User: Which surface does the binder cover on this target, a YdhG-like domain-containing protein from Parvibaculaceae?

Target sequence: MGQQDISIESVMAEYPPKLRPTINKLRKLVREVAKSNADVGELVETLKWGQPSFLPKGPRIGTTVRMDAVSKDPVRVALYFHCQTTLVETFRELYSDTLNFEGNRAIVLDVSRPLPEAELRHCIEMALTYHKAKRTKAA

Starting binder: QKRPLSEATAQRFLEVAARSSDPGRKRWLGYSLIAFSGSAATRAFMRENARIFDLSPDEVEERLRRAR

Modelled complex:
Amino acid sequence: MGQQDISIESVMAEYPPKLRPTINKLRKLVREVAKSNADVGELVETLKWGQPSFLPKGPRIGTTVRMDAVSKDPVRVALYFHCQTTLVETFRELYSDTLNFEGNRAIVLDVSRPLPEAELRHCIEMALTYHKAKRTKAA
Amino acid sequence: QKRPLSEATAQRFLEVAARSSDPGRKRWLGYSLIAFSGSAATRAFMRENARIFDLSPDEVEERLRRAR
């Protein structure tokens, strides 16, 4: 038999045990947001550079939401967003008092603290509808 | 579940939208506010401020309907 394919479950098993519950919670949040907003449609989870990555299947709906443990940090995980979007710029303008950011690409979370779920759900929804929400209805 | 719309949150969305020169970004902000909270307060706020979010009254009503 050839090499086993790398799966999302095998990536999850490699995260430090203290970070794994939060990463799974983030994956669940992304799926819940997609289910709650019909404009997202079918959601596809893949691995990008060994990181769980979510994208709506349809053309020009949204943009990628990716997550990972912060390297060499026992208590931090991050949500990553495409750096060419205005997502993190906008999140910073909306949530500078409640969320922590890194550069123009990441929301950074401390797993020892309660997750700011309402803010995270909103940020995820903005990413998953990024393109569709900008369009007007066809006349 | 719909979330309550605080005055501070609504004002923050409005300020960001008003500063933007990009009509698509304005619409995206208005859409996201509706998705964030579909309450009666959100309905009134969006109807009052549709132009700031580059949305027609009909577009606001359609997005509010889809968010239910």
């Amino acid at each position: 038999m050839g090499q086993q394919d790398i799966s999302i479950e095998s990536v999850m098993a490699e995260y430090p045990p203290k970070l794994r519950p939060t990463i799974n919670k983030l994956r669940k949040l992304v799926r819940e947001v997609a289910k709650s907003n019909a404009d997202v449609g079918e959601l596809v989870e893949t691995l990008k550079w060994g990181q769980p990555s979510f994208l709506p299947k349809g053309p020009r709906i949204g943009t990628t939401v990716r997550m990972d443990a912060v390297s060499k940090d026992p208590v931090r995980v991050a949500l990553y967003f495409h750096c060419q979007t205005t997502l993190v710029e906008t999140f910073r303008e909306l949530y500078s008092d409640t969320l922590n950011f890194e550069g123009n690409r990441a929301i950074v979370l401390d797993v020892s603290r309660p997750l700011p779920e309402a803010e995270l759900r909103h940020c995820i929804e903005m990413a998953l509808t990024y393109h569709k929400a900008k369009r007007t209805k066809a006349a | 579940q719909k979330r309550p719309l605080s005055e501070a949150t609504a004002q923050r969305f409005l300020e960001v939208a008003a500063r933007s020169s990009d009509p698509g970004r304005k619409r995206w902000l208005g859409y996201s506010l509706i998705a964030f909270s579909g309450s009666a307060a959100t309905r009134a706020f969006m109807r009052e401020n549709a132009r700031i979010f580059d949305l027609s009254p009909d577009e606001v009503e359609e997005r509010l309907r889809r968010a239910r």

Reply: It covers a mostly helical face, around Leu87 to Leu94 and His122 to Lys134, with Asp39 at one edge. All structures and outcomes here are computed, not measured in a laboratory.

User: Take arginine 12 to tyrosine with tyrosine 31 to lysine. The binder's Arg12 touches target Leu94 and Asp97; its Tyr31 touches Asn37, Asp39, Thr129 and Ala133. True or false: predicted binding weakens.

Reply: True, greatly. No reliable pose emerges, and either substitution could be responsible.

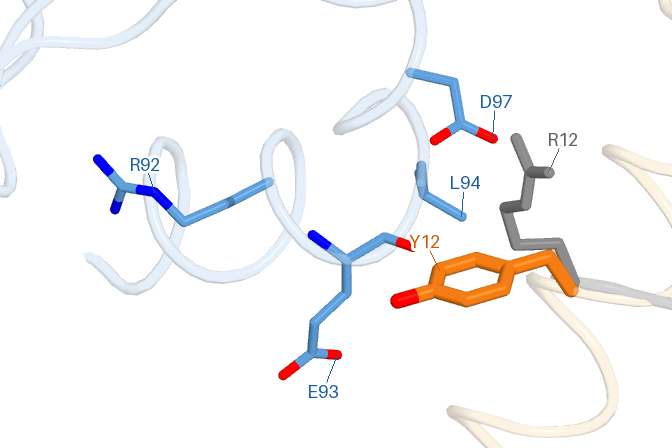
Arginine 12 to tyrosine, overlaid on the earlier pose near Leu94 and Asp97, with old side chains gray, new orange and target residues blue. The close-ups each come from a single predicted structure, whose polar contacts are dashed; the description keeps to bonds found in a majority of the models.

User: Next come arginine 25 to lysine and tryptophan 28 to glutamate. Arg25 bonds to target Thr90 and Glu93; Trp28 lies against Leu87, Thr90, Met126, Tyr130, Ala133 and Lys134. Is this candidate predicted better, worse or the same?

Reply: Far worse, with no dependable placement. Burying a charge in a largely nonpolar patch may be costly, though neither substitution is isolated.

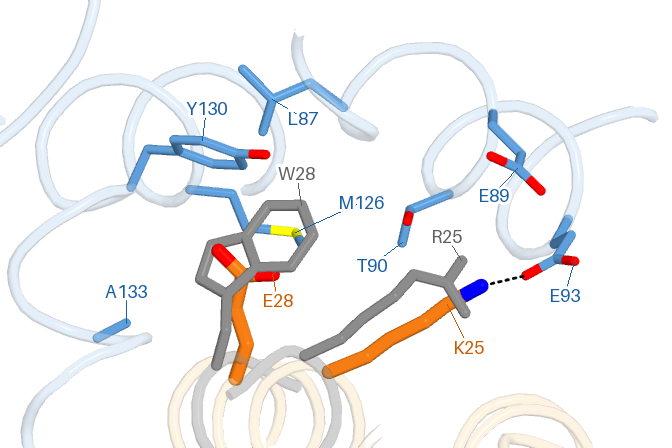
Tryptophan 28 to glutamate and arginine 25 to lysine, near Thr90, Glu93 and Met126.

User: Proline 4 to arginine alters a loop residue without lasting target contact. Is modelled binding worse?

Reply: No, it is equivalent. Arginine finds no partner either, and the starting design stays.

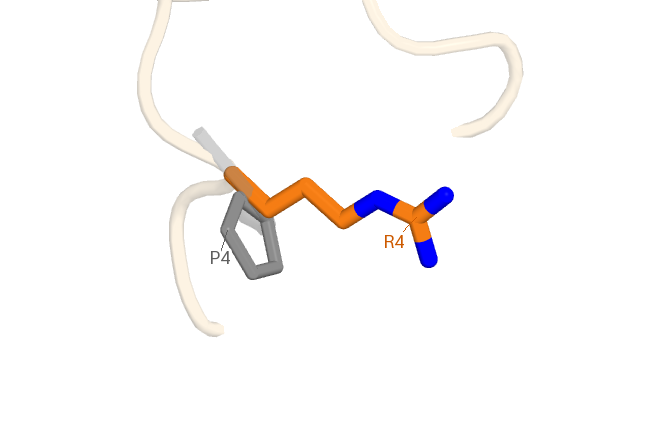
Proline 4 to arginine, with no target residue close enough to draw.

User: Tyrosine 31 to histidine, in helix 2, replaces a ring that hydrogen-bonds to target Asn37 and Asp39. True or false: predicted binding weakens.

Reply: False, it strengthens, making this the best design so far. His31 rests on Ala133 and bonds to its backbone, while binder Ser32 gains a bond to Glu125 and Phe36 reaches Arg121. The smaller ring may let the helix settle closer.

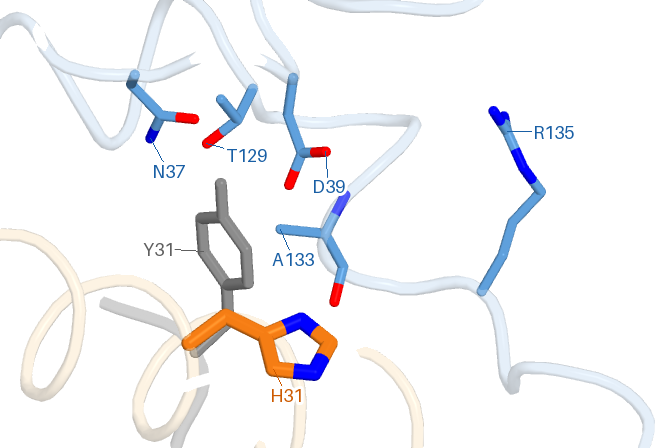
Tyrosine 31 to histidine, near Asn37, Asp39 and Ala133.

User: Glycine 24 to glutamate changes a residue that only grazes target Ala133 and Lys134. Better, worse or the same in the predictions?

Reply: Far worse. Glu24 hardly meets Lys134, and binder Trp28 and Ser32 lose hydrogen bonds to the target. A side chain here probably disturbs how helix 2 sits.

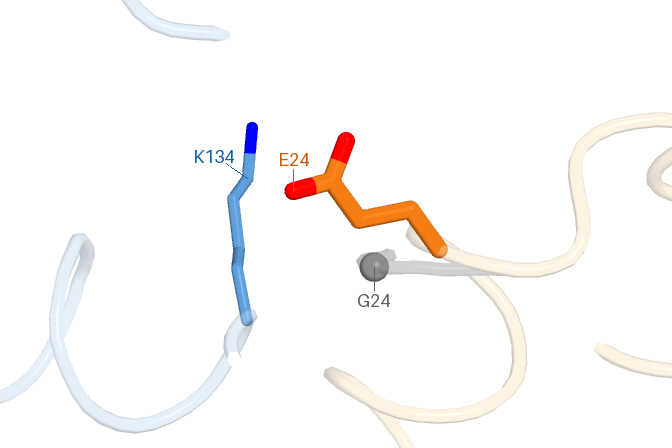
Glycine 24 to glutamate, beside Lys134.

User: Consider arginine 12 to tyrosine with phenylalanine 36 to tyrosine. Arg12 touches target Leu94 and Asp97; Phe36 nestles among Val33, Arg121, His122 and Glu125. Is predicted binding worse than for the best design so far?

Reply: Yes, much worse, without a trustworthy pose. Both candidates containing Tyr12 fare this way, which casts suspicion on it without clearing Tyr36.

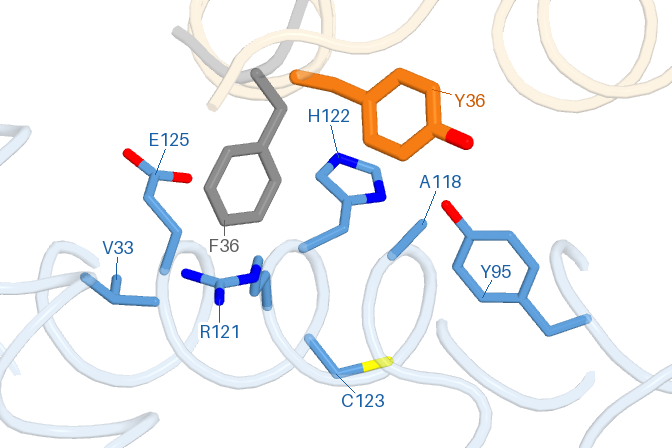
Phenylalanine 36 to tyrosine, overlaid on the earlier pose near Val33, Arg121 and His122.

User: Now pair phenylalanine 36 to leucine, in that same niche, with arginine 63 to glutamine. Arg63, in helix 4, forms a salt bridge with target Asp39. True or false: modelled binding weakens.

Reply: True, sharply. Leu36 retains only His122, and Gln63 has no steady partner. Lost packing, lost charge pairing or both could explain it.

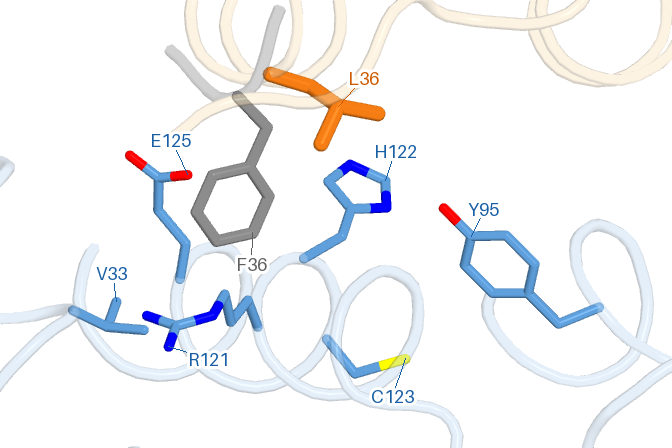
Phenylalanine 36 to leucine, near Val33, Arg121 and His122.

User: Serine 32 to threonine affects a residue that bonds to target His122 and Glu125 and touches Met126. Is the prediction better, worse or the same?

Reply: Better, so Thr32 joins His31 in the best design so far. It packs against Glu125 and Met126, without serine's hydrogen bonds. Its extra methyl group plausibly fills a small gap.

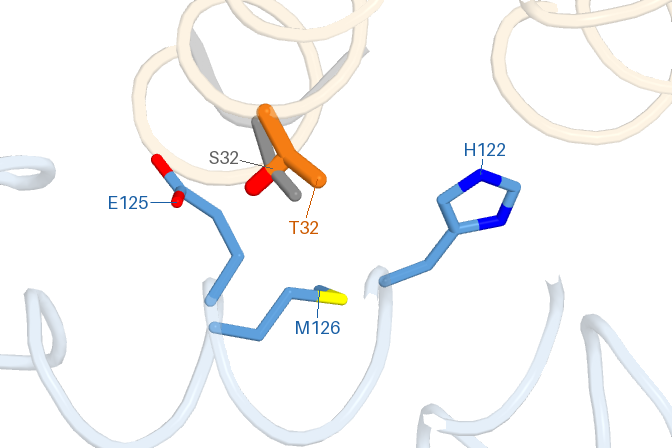
Serine 32 to threonine, beside His122, Glu125 and Met126.

User: Arginine 66 to tyrosine replaces another helix 4 residue paired with target Asp39. Is predicted binding worse?

Reply: Yes, it is worse. Tyr66 makes no stable contact, and despite small gains elsewhere, the positive charge near Asp39 seems to be missed.

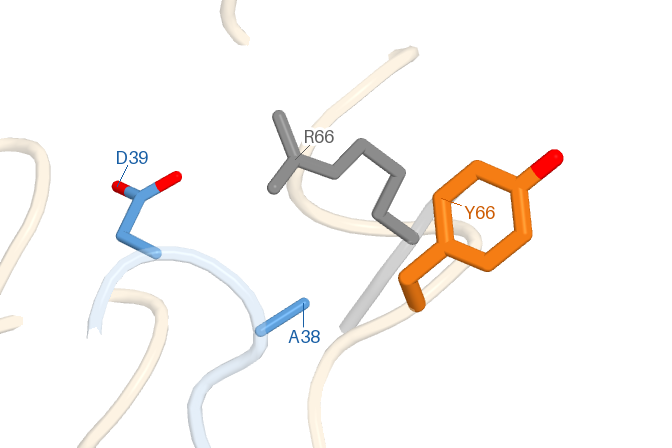
Arginine 66 to tyrosine, near Ala38 and Asp39.

User: Leucine 29 to tryptophan enlarges a side chain resting on target Leu94 and Met126. True or false: computed binding weakens.

Reply: True, by a wide margin. No convincing pose appears, probably because the large ring cannot fit leucine's space.

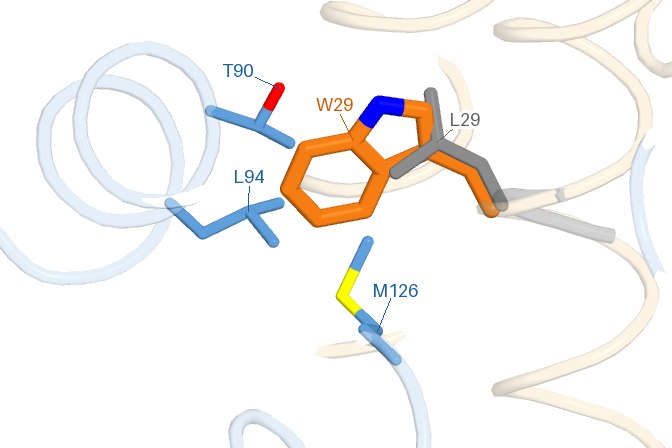
Leucine 29 to tryptophan, overlaid on the earlier pose near Thr90, Leu94 and Met126.

User: Arginine 25 to alanine shortens the residue that hydrogen-bonds to target Thr90 and pairs with Glu93. Better, worse or the same, as modelled?

Reply: Worse. Ala25 holds neither partner, and packing shifts around binder Phe36. The lost polar contacts are the likely cost.

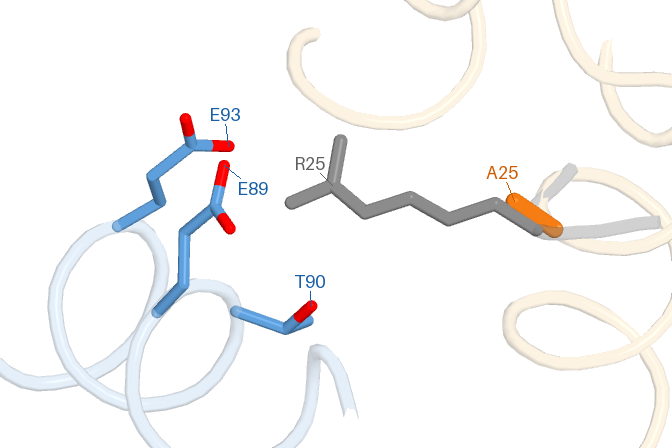
Arginine 25 to alanine, near Thr90 and Glu93.

User: Take arginine 27 to leucine with tryptophan 28 to tyrosine. Arg27 touches target Thr136 and bonds to the Lys134 backbone; Trp28 covers the patch around Met126 and Tyr130. Is predicted binding worse?

Reply: Yes, far worse. Leu27 merely packs on Lys134. Tyr28 bonds to Thr86 and Thr90 but loses Leu87 and the Met126 backbone bond. The new bonds apparently don't compensate, though either substitution could be at fault.

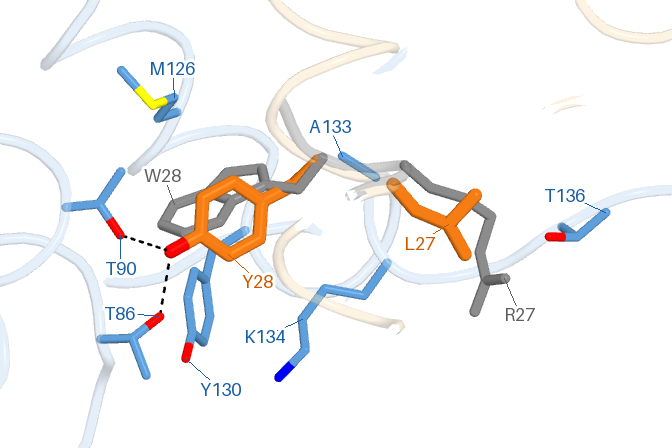
Tryptophan 28 to tyrosine and arginine 27 to leucine, near Thr90, Tyr130 and Lys134.

User: Next is tryptophan 28 to leucine, on that same patch, with alanine 35 to lysine. Ala35 just brushes target Glu125. True or false: predicted binding weakens.

Reply: False, it strengthens, and both substitutions enter the best design so far. Leu28 touches only Met126 and Tyr130, Lys35 bonds to the backbone of target Ser36, and binder Phe13 reaches Met126. A compact nonpolar residue may suffice at 28, but the credit cannot be divided.

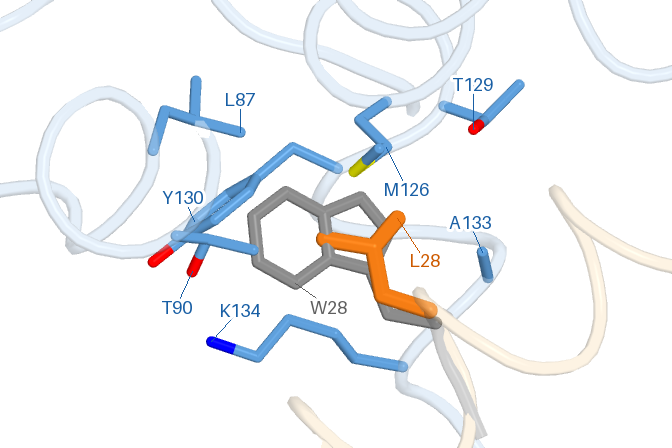
Tryptophan 28 to leucine, near Met126 and Tyr130.

User: Glutamate 62 to leucine changes a helix 4 residue paired with target Lys137. Is the prediction better, worse or the same?

Reply: About the same, so Glu62 stays. Leu62 has no regular contact, suggesting that this peripheral salt bridge adds little.

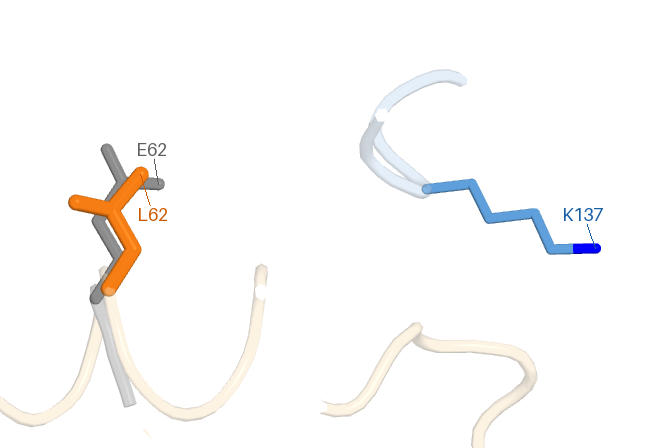
Glutamate 62 to leucine, near Lys137.

User: Arginine 25 to histidine revisits the partner of target Thr90 and Glu93. Is modelled binding worse?

Reply: No, it is roughly equivalent, and Arg25 stays. His25 keeps the Thr90 bond but loses Glu93, while binder Asp22 pairs with Lys134. Given alanine's result, the Thr90 bond may matter more than the charge.

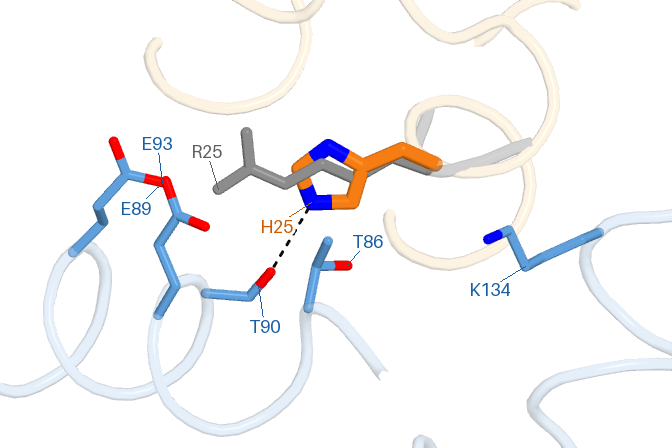
Arginine 25 to histidine, near Thr90 and Glu93.

User: Threonine 32 to arginine alters a residue now packed against target His122, Glu125 and Met126. True or false: predicted binding weakens.

Reply: True, severely. The binder adopts a different pose, with Arg32 paired to Glu89. A site that accommodates serine and threonine probably lacks room for arginine.

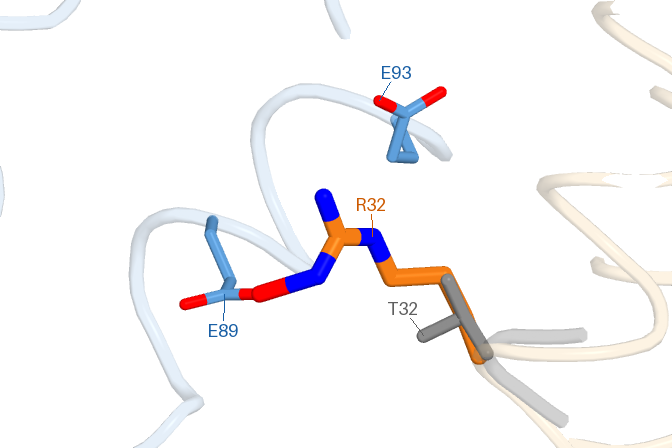
Threonine 32 to arginine, with the old binder overlaid on the new pose near Glu89 and Glu93.

User: Which design comes out best, and what does this target want?

Reply: The best carries Leu28, His31, Thr32 and Lys35, and is predicted to bind far better than the start, with a confidently modelled interface.

Final binder: QKRPLSEATAQRFLEVAARSSDPGRKRLLGHTLIKFSGSAATRAFMRENARIFDLSPDEVEERLRRAR

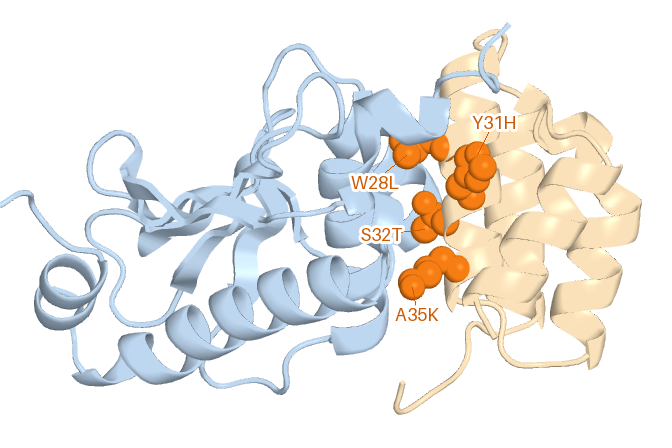
The final complex, with the target pale blue, the binder pale orange and the changed side chains as orange spheres.

The predictions favor modestly sized side chains along binder helix 2: Gly24, Leu29 against target Thr90 and Leu94, His31 against Ala133, and Thr32 against His122, Glu125 and Met126. Leu28 on Met126 and Tyr130 and Lys35 at Ser36 are favored as a pair. Around this core, they favor a hydrogen-bonding residue at binder position 25 for Thr90 and arginine at 66 for Asp39. Keeping the binder's Arg12, Arg27, Phe36 and Arg63 looks prudent, although each is changed only in combination. Positions 4 and 62 appear tolerant.

The predictions argue against glutamate at 24, bulk at 29 or 32, and stripping the polar contacts from 25 or 66. Less certainly, they disfavor tyrosine at 12 and glutamate or tyrosine at 28.